Biochemist: The target is a fungal Cupin 2 conserved barrel domain-containing protein: MSQDEAERKVREWGFNSVFTWTDRPNAHYPPHTHAGLTTHLILQGSLTLTYPDDEEPTKLVCGPGFRLDVDAHRRHEVWIGESGCTYVIGE

The starting design is a 63-residue minibinder: QQQMEQAIQQFAQQAFQEAQENGESDKELEKQMEKYLRETGLDSEEARRLLRRLFRRMKEGVF

The two are predicted to dock like this:
């Protein structure tokens, strides 16, 4: 799936602000939040996400083709895989 | 319009990453933005809003 096709798809899902981002291998997002619902469509590479405020937090591994939505105000932490990760983000 | 958005996204991503690596201030990033818009002829209210939205998101943590 091309970047243009992926961005169009995320806009069709109903997100008004859409762009593609590539994180470097092993990048780390410490626990944080966003004010609105965000979607992420993985195009290349992988990442691992956890919700540290859950009663029994688990790690979710996401690879190409996966759609990962993070609810508004839900605190999350992310580790980017060894090959980096490219994803389309919508909010 | 789609080509403009892609060009602005590429610029924003590169400029932000360089600023973080070099410890550059927000003032320096704003200067790079102004230079980019002037040199490319893309200076519009729409382009400025997009650039500032991207920079804000990158500061918060893209993911």

Where do they meet?

Structural biologist: Every structure and binding outcome here is computed, not measured. Binder helices 1 and 3 lie against target strands carrying F19 and W21. Helix 1 also reaches target D4, while binder R56 and R57 pair with target E91. The binder's tail sits in a pocket lined by target Y29, H40, L47, V78 and Y87. We compare each variant with the incumbent, the best design so far.

Biochemist: Would V62L, in the tail, strengthen the binder's grip?

Structural biologist: No, it weakens the predicted grip. Binder V62 rests against target F19, W21, Y29 and Y87, whereas the leucine variant has no reliable placement. The longer side chain may not fit in this context.

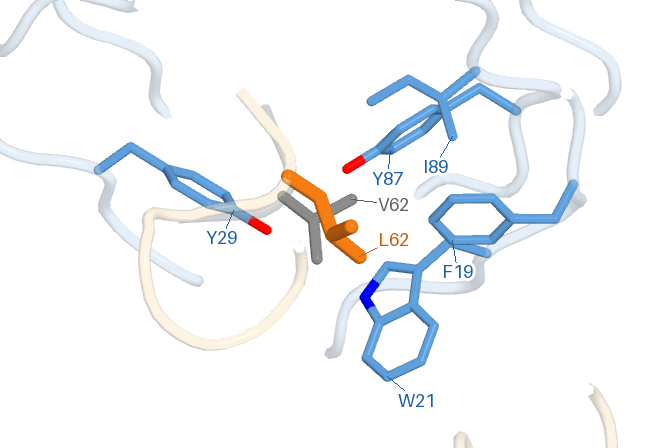
V62L beside target F19, W21 and Y29, with the old side chain gray, the new one orange and target residues blue. Only one of the repeated predictions is pictured each time, with dashes for its possible hydrogen bonds; a bond that most other predictions lack is treated as absent in the text.

Biochemist: Should F63V, at the tail's tip, go into the next round?

Structural biologist: It's optional; predicted binding seems unaffected, so the incumbent stays. Valine loses target Y29 and L68 but keeps H40, L47, V78 and Y87. Its backbone still hydrogen-bonds to target H34 and H76 and adds H32, so the ring appears dispensable.

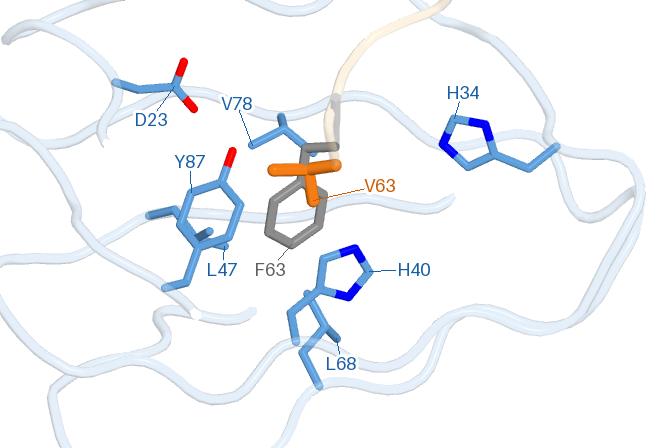
F63V among target H40, L47, L68, V78 and Y87.

Biochemist: Does Q17I in helix 1, together with V62L, gain or lose affinity?

Structural biologist: It loses predicted affinity. Binder Q17 only grazes target W21 and T22, and the variant cannot be docked convincingly. V62L already hurts alone, so isoleucine's effect is unclear.

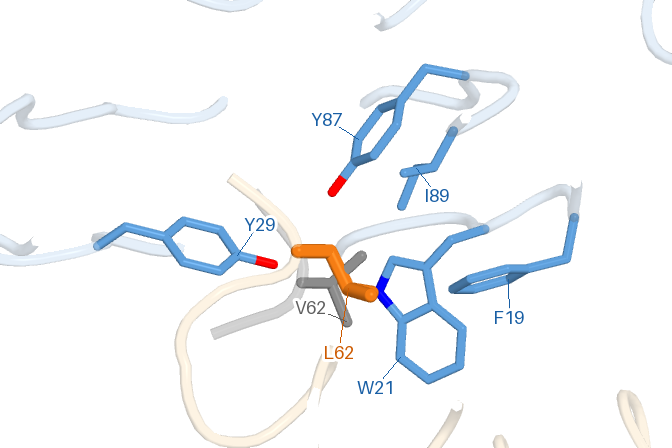
V62L near target F19, W21, Y29 and Y87.

Biochemist: Is Q6R in helix 1, with F63V, a gain-of-affinity pair?

Structural biologist: Yes, predicted affinity improves, and both are kept. Binder Q6 hydrogen-bonds to target D4; the longer, positive arginine forms salt bridges with D4 and E7. Binder V63 still occupies the pocket. Since F63V alone is neutral, arginine probably supplies the gain.

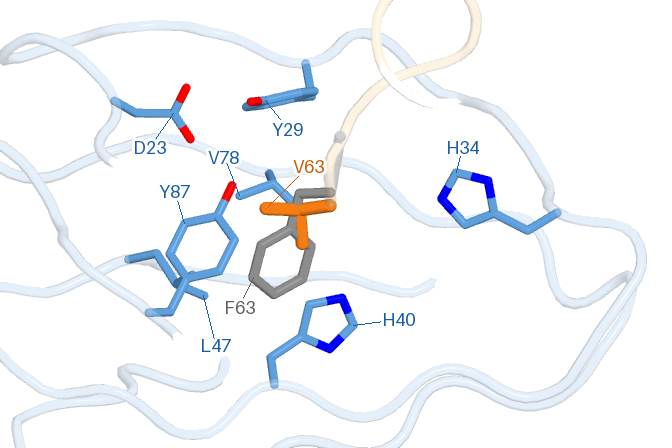
F63V among target Y29, H40, L47, V78 and Y87.

Biochemist: Would Q13N in helix 1, plus V62L, tighten the hold?

Structural biologist: No, the modelled hold weakens. In the incumbent, binder Q13 and V62 both touch target W21. The variant's placement is too uncertain to show what either change does.

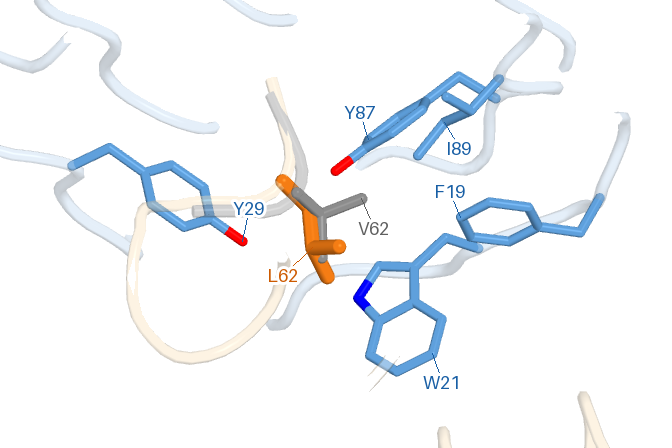
V62L beside target F19, W21, Y87 and I89.

Biochemist: Should Q17M and the helix 3 change L54V go forward?

Structural biologist: No, they seem to undermine predicted binding. Binder Q17 now leans on target W21, and L54 on target F19; the variant finds no dependable position. Shorter valine might miss F19, but neither change is isolated.

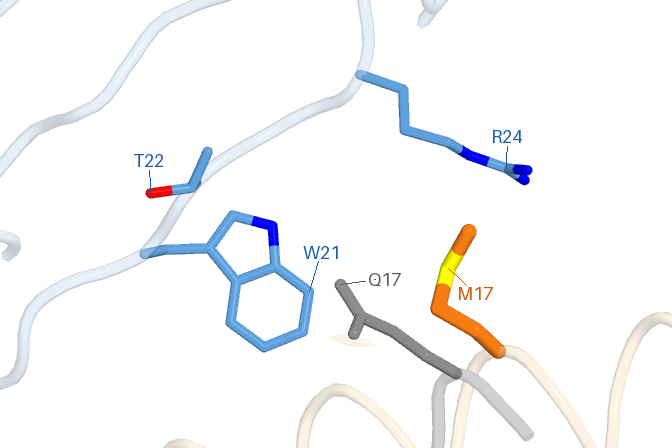
Q17M near target W21, T22 and R24.

Biochemist: Does V63T gain or lose affinity against the incumbent?

Structural biologist: Neither; computed affinity is conserved, and valine stays. Threonine, similarly shaped but polar, keeps target Y29, V78 and Y87 and loses L47. Its backbone bonds to target H40 as well as H34 and H76, perhaps compensating for the lost packing.

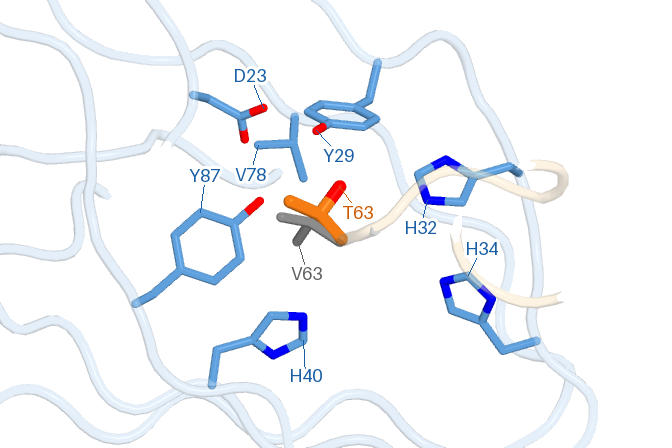
V63T among target Y29, H34, H40, V78 and Y87.

Biochemist: Does Q13N with R53Y, in helix 3, raise affinity?

Structural biologist: Yes, predicted affinity improves, and both join the incumbent. Binder N13 retains glutamine's contact with target W21 and adds a hydrogen bond to the T22 backbone. Binder R53 bonds to target S17, whereas tyrosine lies against target F19 and E91 and hydrogen-bonds to E91. Either change could contribute.

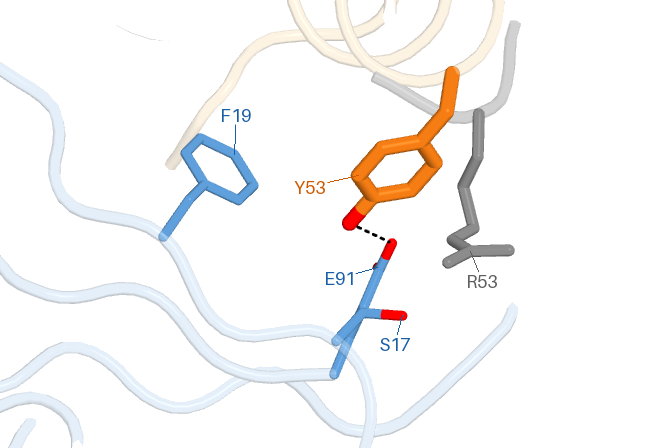
R53Y beside target S17, F19 and E91.

Biochemist: Would V62L strengthen this incumbent's grip?

Structural biologist: Yes, here it strengthens predicted binding and is kept. Leucine retains target F19, W21 and Y29, trades Y87 for I89, and bonds through its backbone to H40. The earlier Q13N and V62L variant differs only in having R53, so binder Y53 probably allows a seating that accommodates leucine.

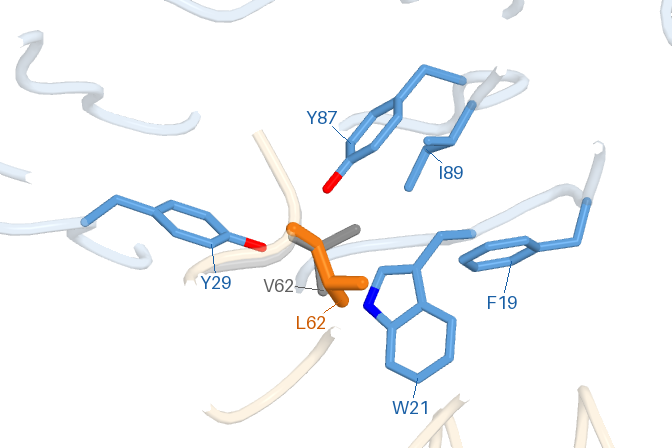
V62L among target F19, W21, Y29 and I89.

Biochemist: Should Q17N go into the next round?

Structural biologist: Yes, it seems to boost predicted binding greatly, and it carries forward. Asparagine keeps the hydrogen bond to the target T22 backbone and the packing against R24, but gives up D23 and the R24 backbone bond. Binder M58 regains contact with target W21. A shorter side chain may cost less to immobilize, though the contacts hardly explain so large a gain.

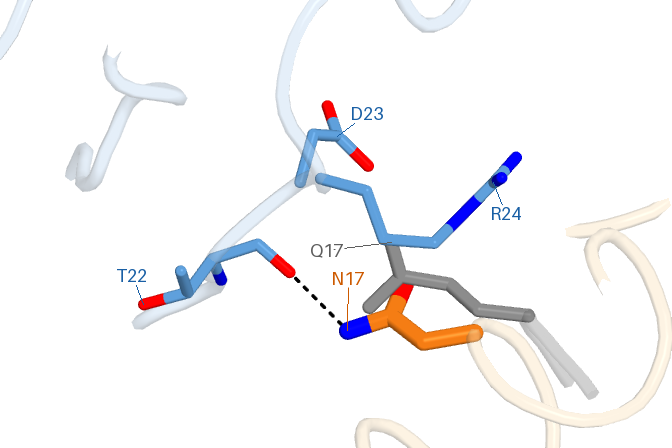
Q17N beside target T22, D23 and R24.

Biochemist: Does E21H, in helix 1, gain or lose affinity?

Structural biologist: Neither; expected affinity holds, and glutamate stays. Binder E21 rests against target R24, which histidine only brushes, suggesting that this contact contributes little.

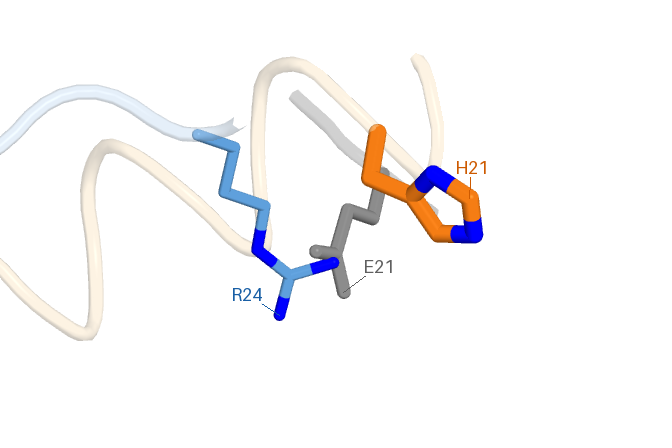
E21H near target R24.

Biochemist: Is R6E with E60Q, in helix 3, a gain-of-affinity pair?

Structural biologist: No, predicted affinity falls sharply, with no trustworthy placement. Glutamate would face the acidic target D4 and E7, plausibly turning salt bridges into repulsion. But the variant also replaces binder E60, which touches target H34, so the blame may be shared.

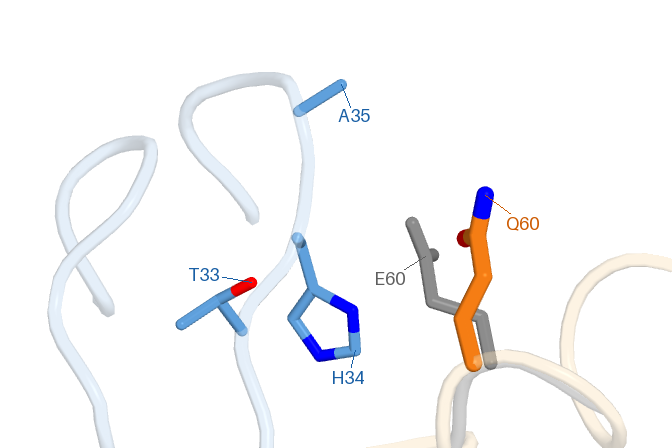
E60Q near target T33, H34 and A35.

Biochemist: Would E60T alone strengthen the grip?

Structural biologist: No, the modelled grip is far weaker. Threonine removes a negative charge near target E91, which sounds helpful, but it engages target H32 instead of H34, and binder Y53 loses its packing against target F19 and E91. Glutamate may help keep helix 3 seated.

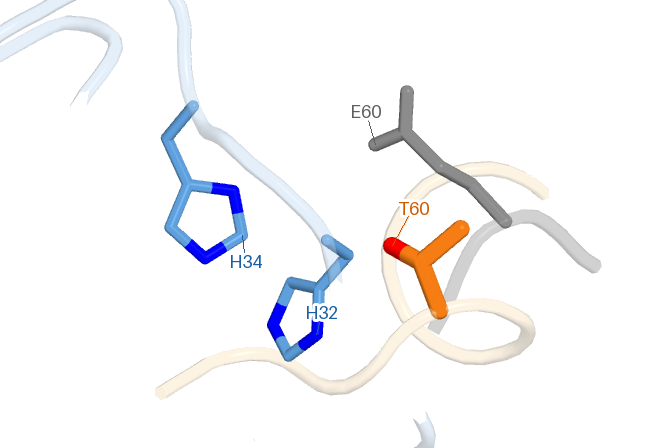
E60T near target H32 and H34, with the old binder laid onto the new pose.

Biochemist: Should N17Y and E60D go forward?

Structural biologist: No, they seem to undermine predicted binding badly. Tyrosine spreads along target T22, D23 and R24, bonding to each backbone, while the shorter aspartate loses target H34 and scarcely reaches H32. Extra contacts guarantee nothing, although I cannot separate these changes.

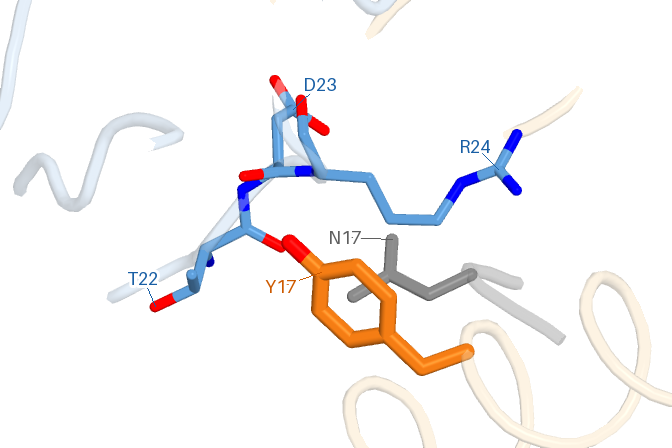
N17Y beside target T22, D23 and R24.

Biochemist: Does F16Y in helix 1, with L51M in helix 3, gain or lose affinity?

Structural biologist: It gains predicted affinity, and both are kept. Either ring at binder position 16 lies against target W21, and neither residue at 51 touches the target consistently. The contacts leave this gain unexplained.

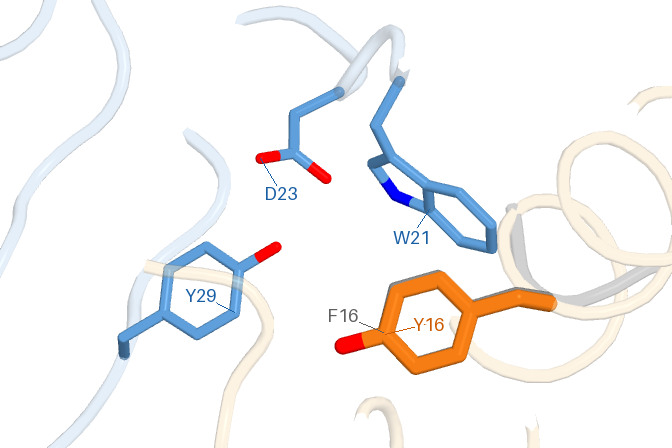
F16Y near target W21, D23 and Y29.

Biochemist: Does N17L with L54R improve affinity?

Structural biologist: No, it greatly reduces computed affinity, leaving no credible docking. Leucine's side chain cannot make asparagine's hydrogen bond to target T22, and arginine puts a charge where binder L54 meets the hydrophobic target F19. Either could be responsible.

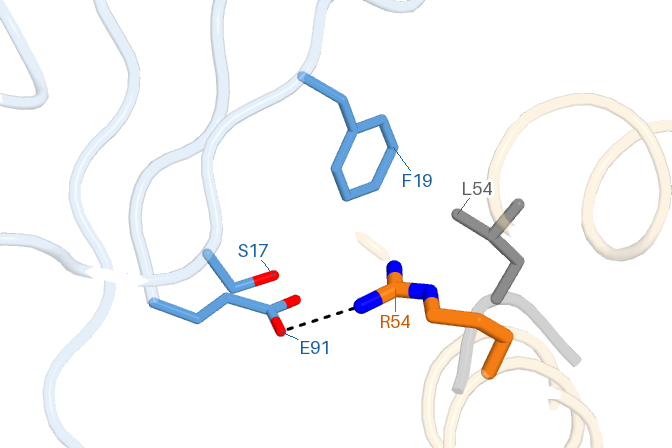
L54R near target S17, F19 and E91.

Biochemist: Would Q14E, in helix 1, tighten binding?

Structural biologist: No, predicted binding stays roughly level, so the incumbent stands. Neither side chain has a lasting target contact. A salt bridge appears between binder E18 and target R24, without evident benefit.

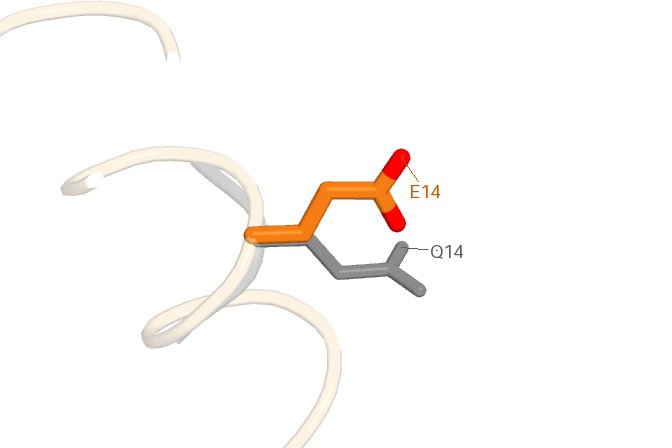
Q14E, with no target residue close enough to draw.

Biochemist: Should the reversion N13Q go into the next round?

Structural biologist: No, it seems to undermine predicted binding severely. Glutamine still touches target W21 and bonds to the T22 backbone, but binder A12 loses contact with W21. The extra methylene may hold the helix away from the strand.

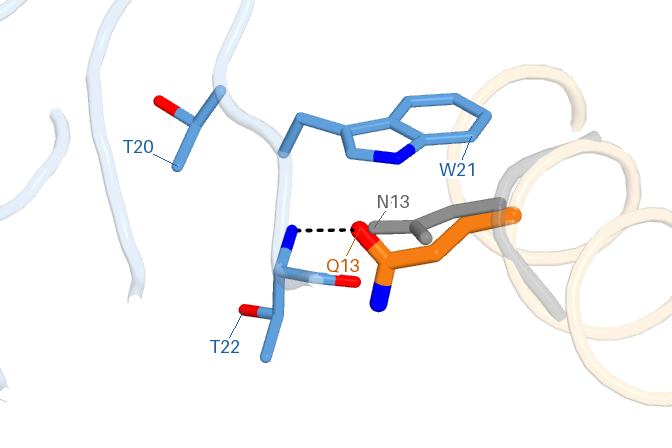
N13Q beside target T20, W21 and T22.

Biochemist: Does Y53F gain or lose affinity?

Structural biologist: Neither; modelled affinity is conserved, and tyrosine stays. Phenylalanine keeps target S17 and F19 and rests against E91 without the hydrogen bond. The ring apparently matters more than the hydroxyl.

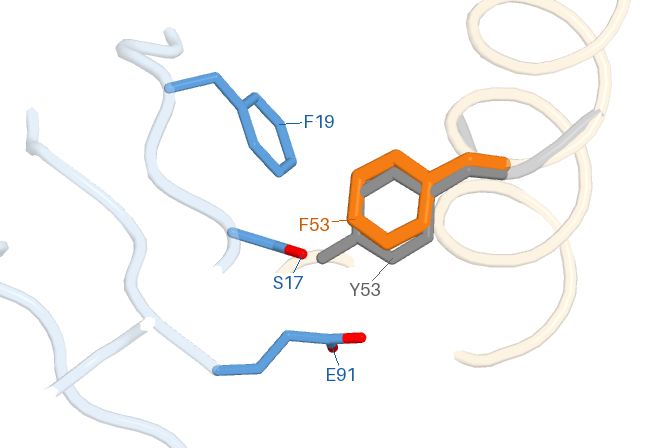
Y53F beside target S17, F19 and E91.

Biochemist: Which design comes out best overall?

Structural biologist: The one carrying Q6R, Q13N, F16Y, Q17N, L51M, R53Y, V62L and F63V: QQQMERAIQQFANQAYNEAQENGESDKELEKQMEKYLRETGLDSEEARRLMRYLFRRMKEGLV

It is predicted to bind far better than the start, with a confidently modelled interface.

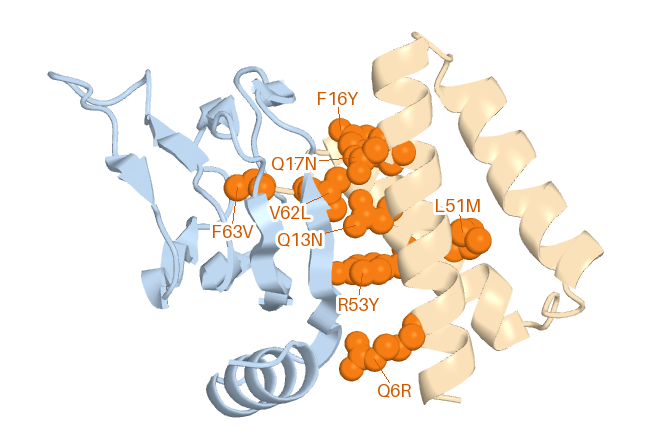
The final complex, with the target pale blue, the binder pale orange and side chains that differ from the start as orange spheres.

Biochemist: What does this target want from a binder?

Structural biologist: On helix 1, the predictions favor arginine at binder position 6, facing target D4 and E7, and asparagines at 13 and 17, bonding to the target T22 backbone. Glutamine does much worse at either position in the later designs.

They also favor covering target F19 and W21 with hydrophobic and aromatic side chains: binder A12, Y16, L54, M58 and a ring at 53. Leucine at 62 helps only with Y53 present; in the earlier backgrounds, valine is preferred. At 63, phenylalanine, valine and threonine are all tolerated, each with its backbone bonded to target H34 and H76. Binder positions 14 and 21 accept the changes tried.

The predictions discourage replacing binder E60, despite the like charge nearby. They also caution against an acid at 6 or a short or charged residue at 54, though that evidence comes only from paired changes.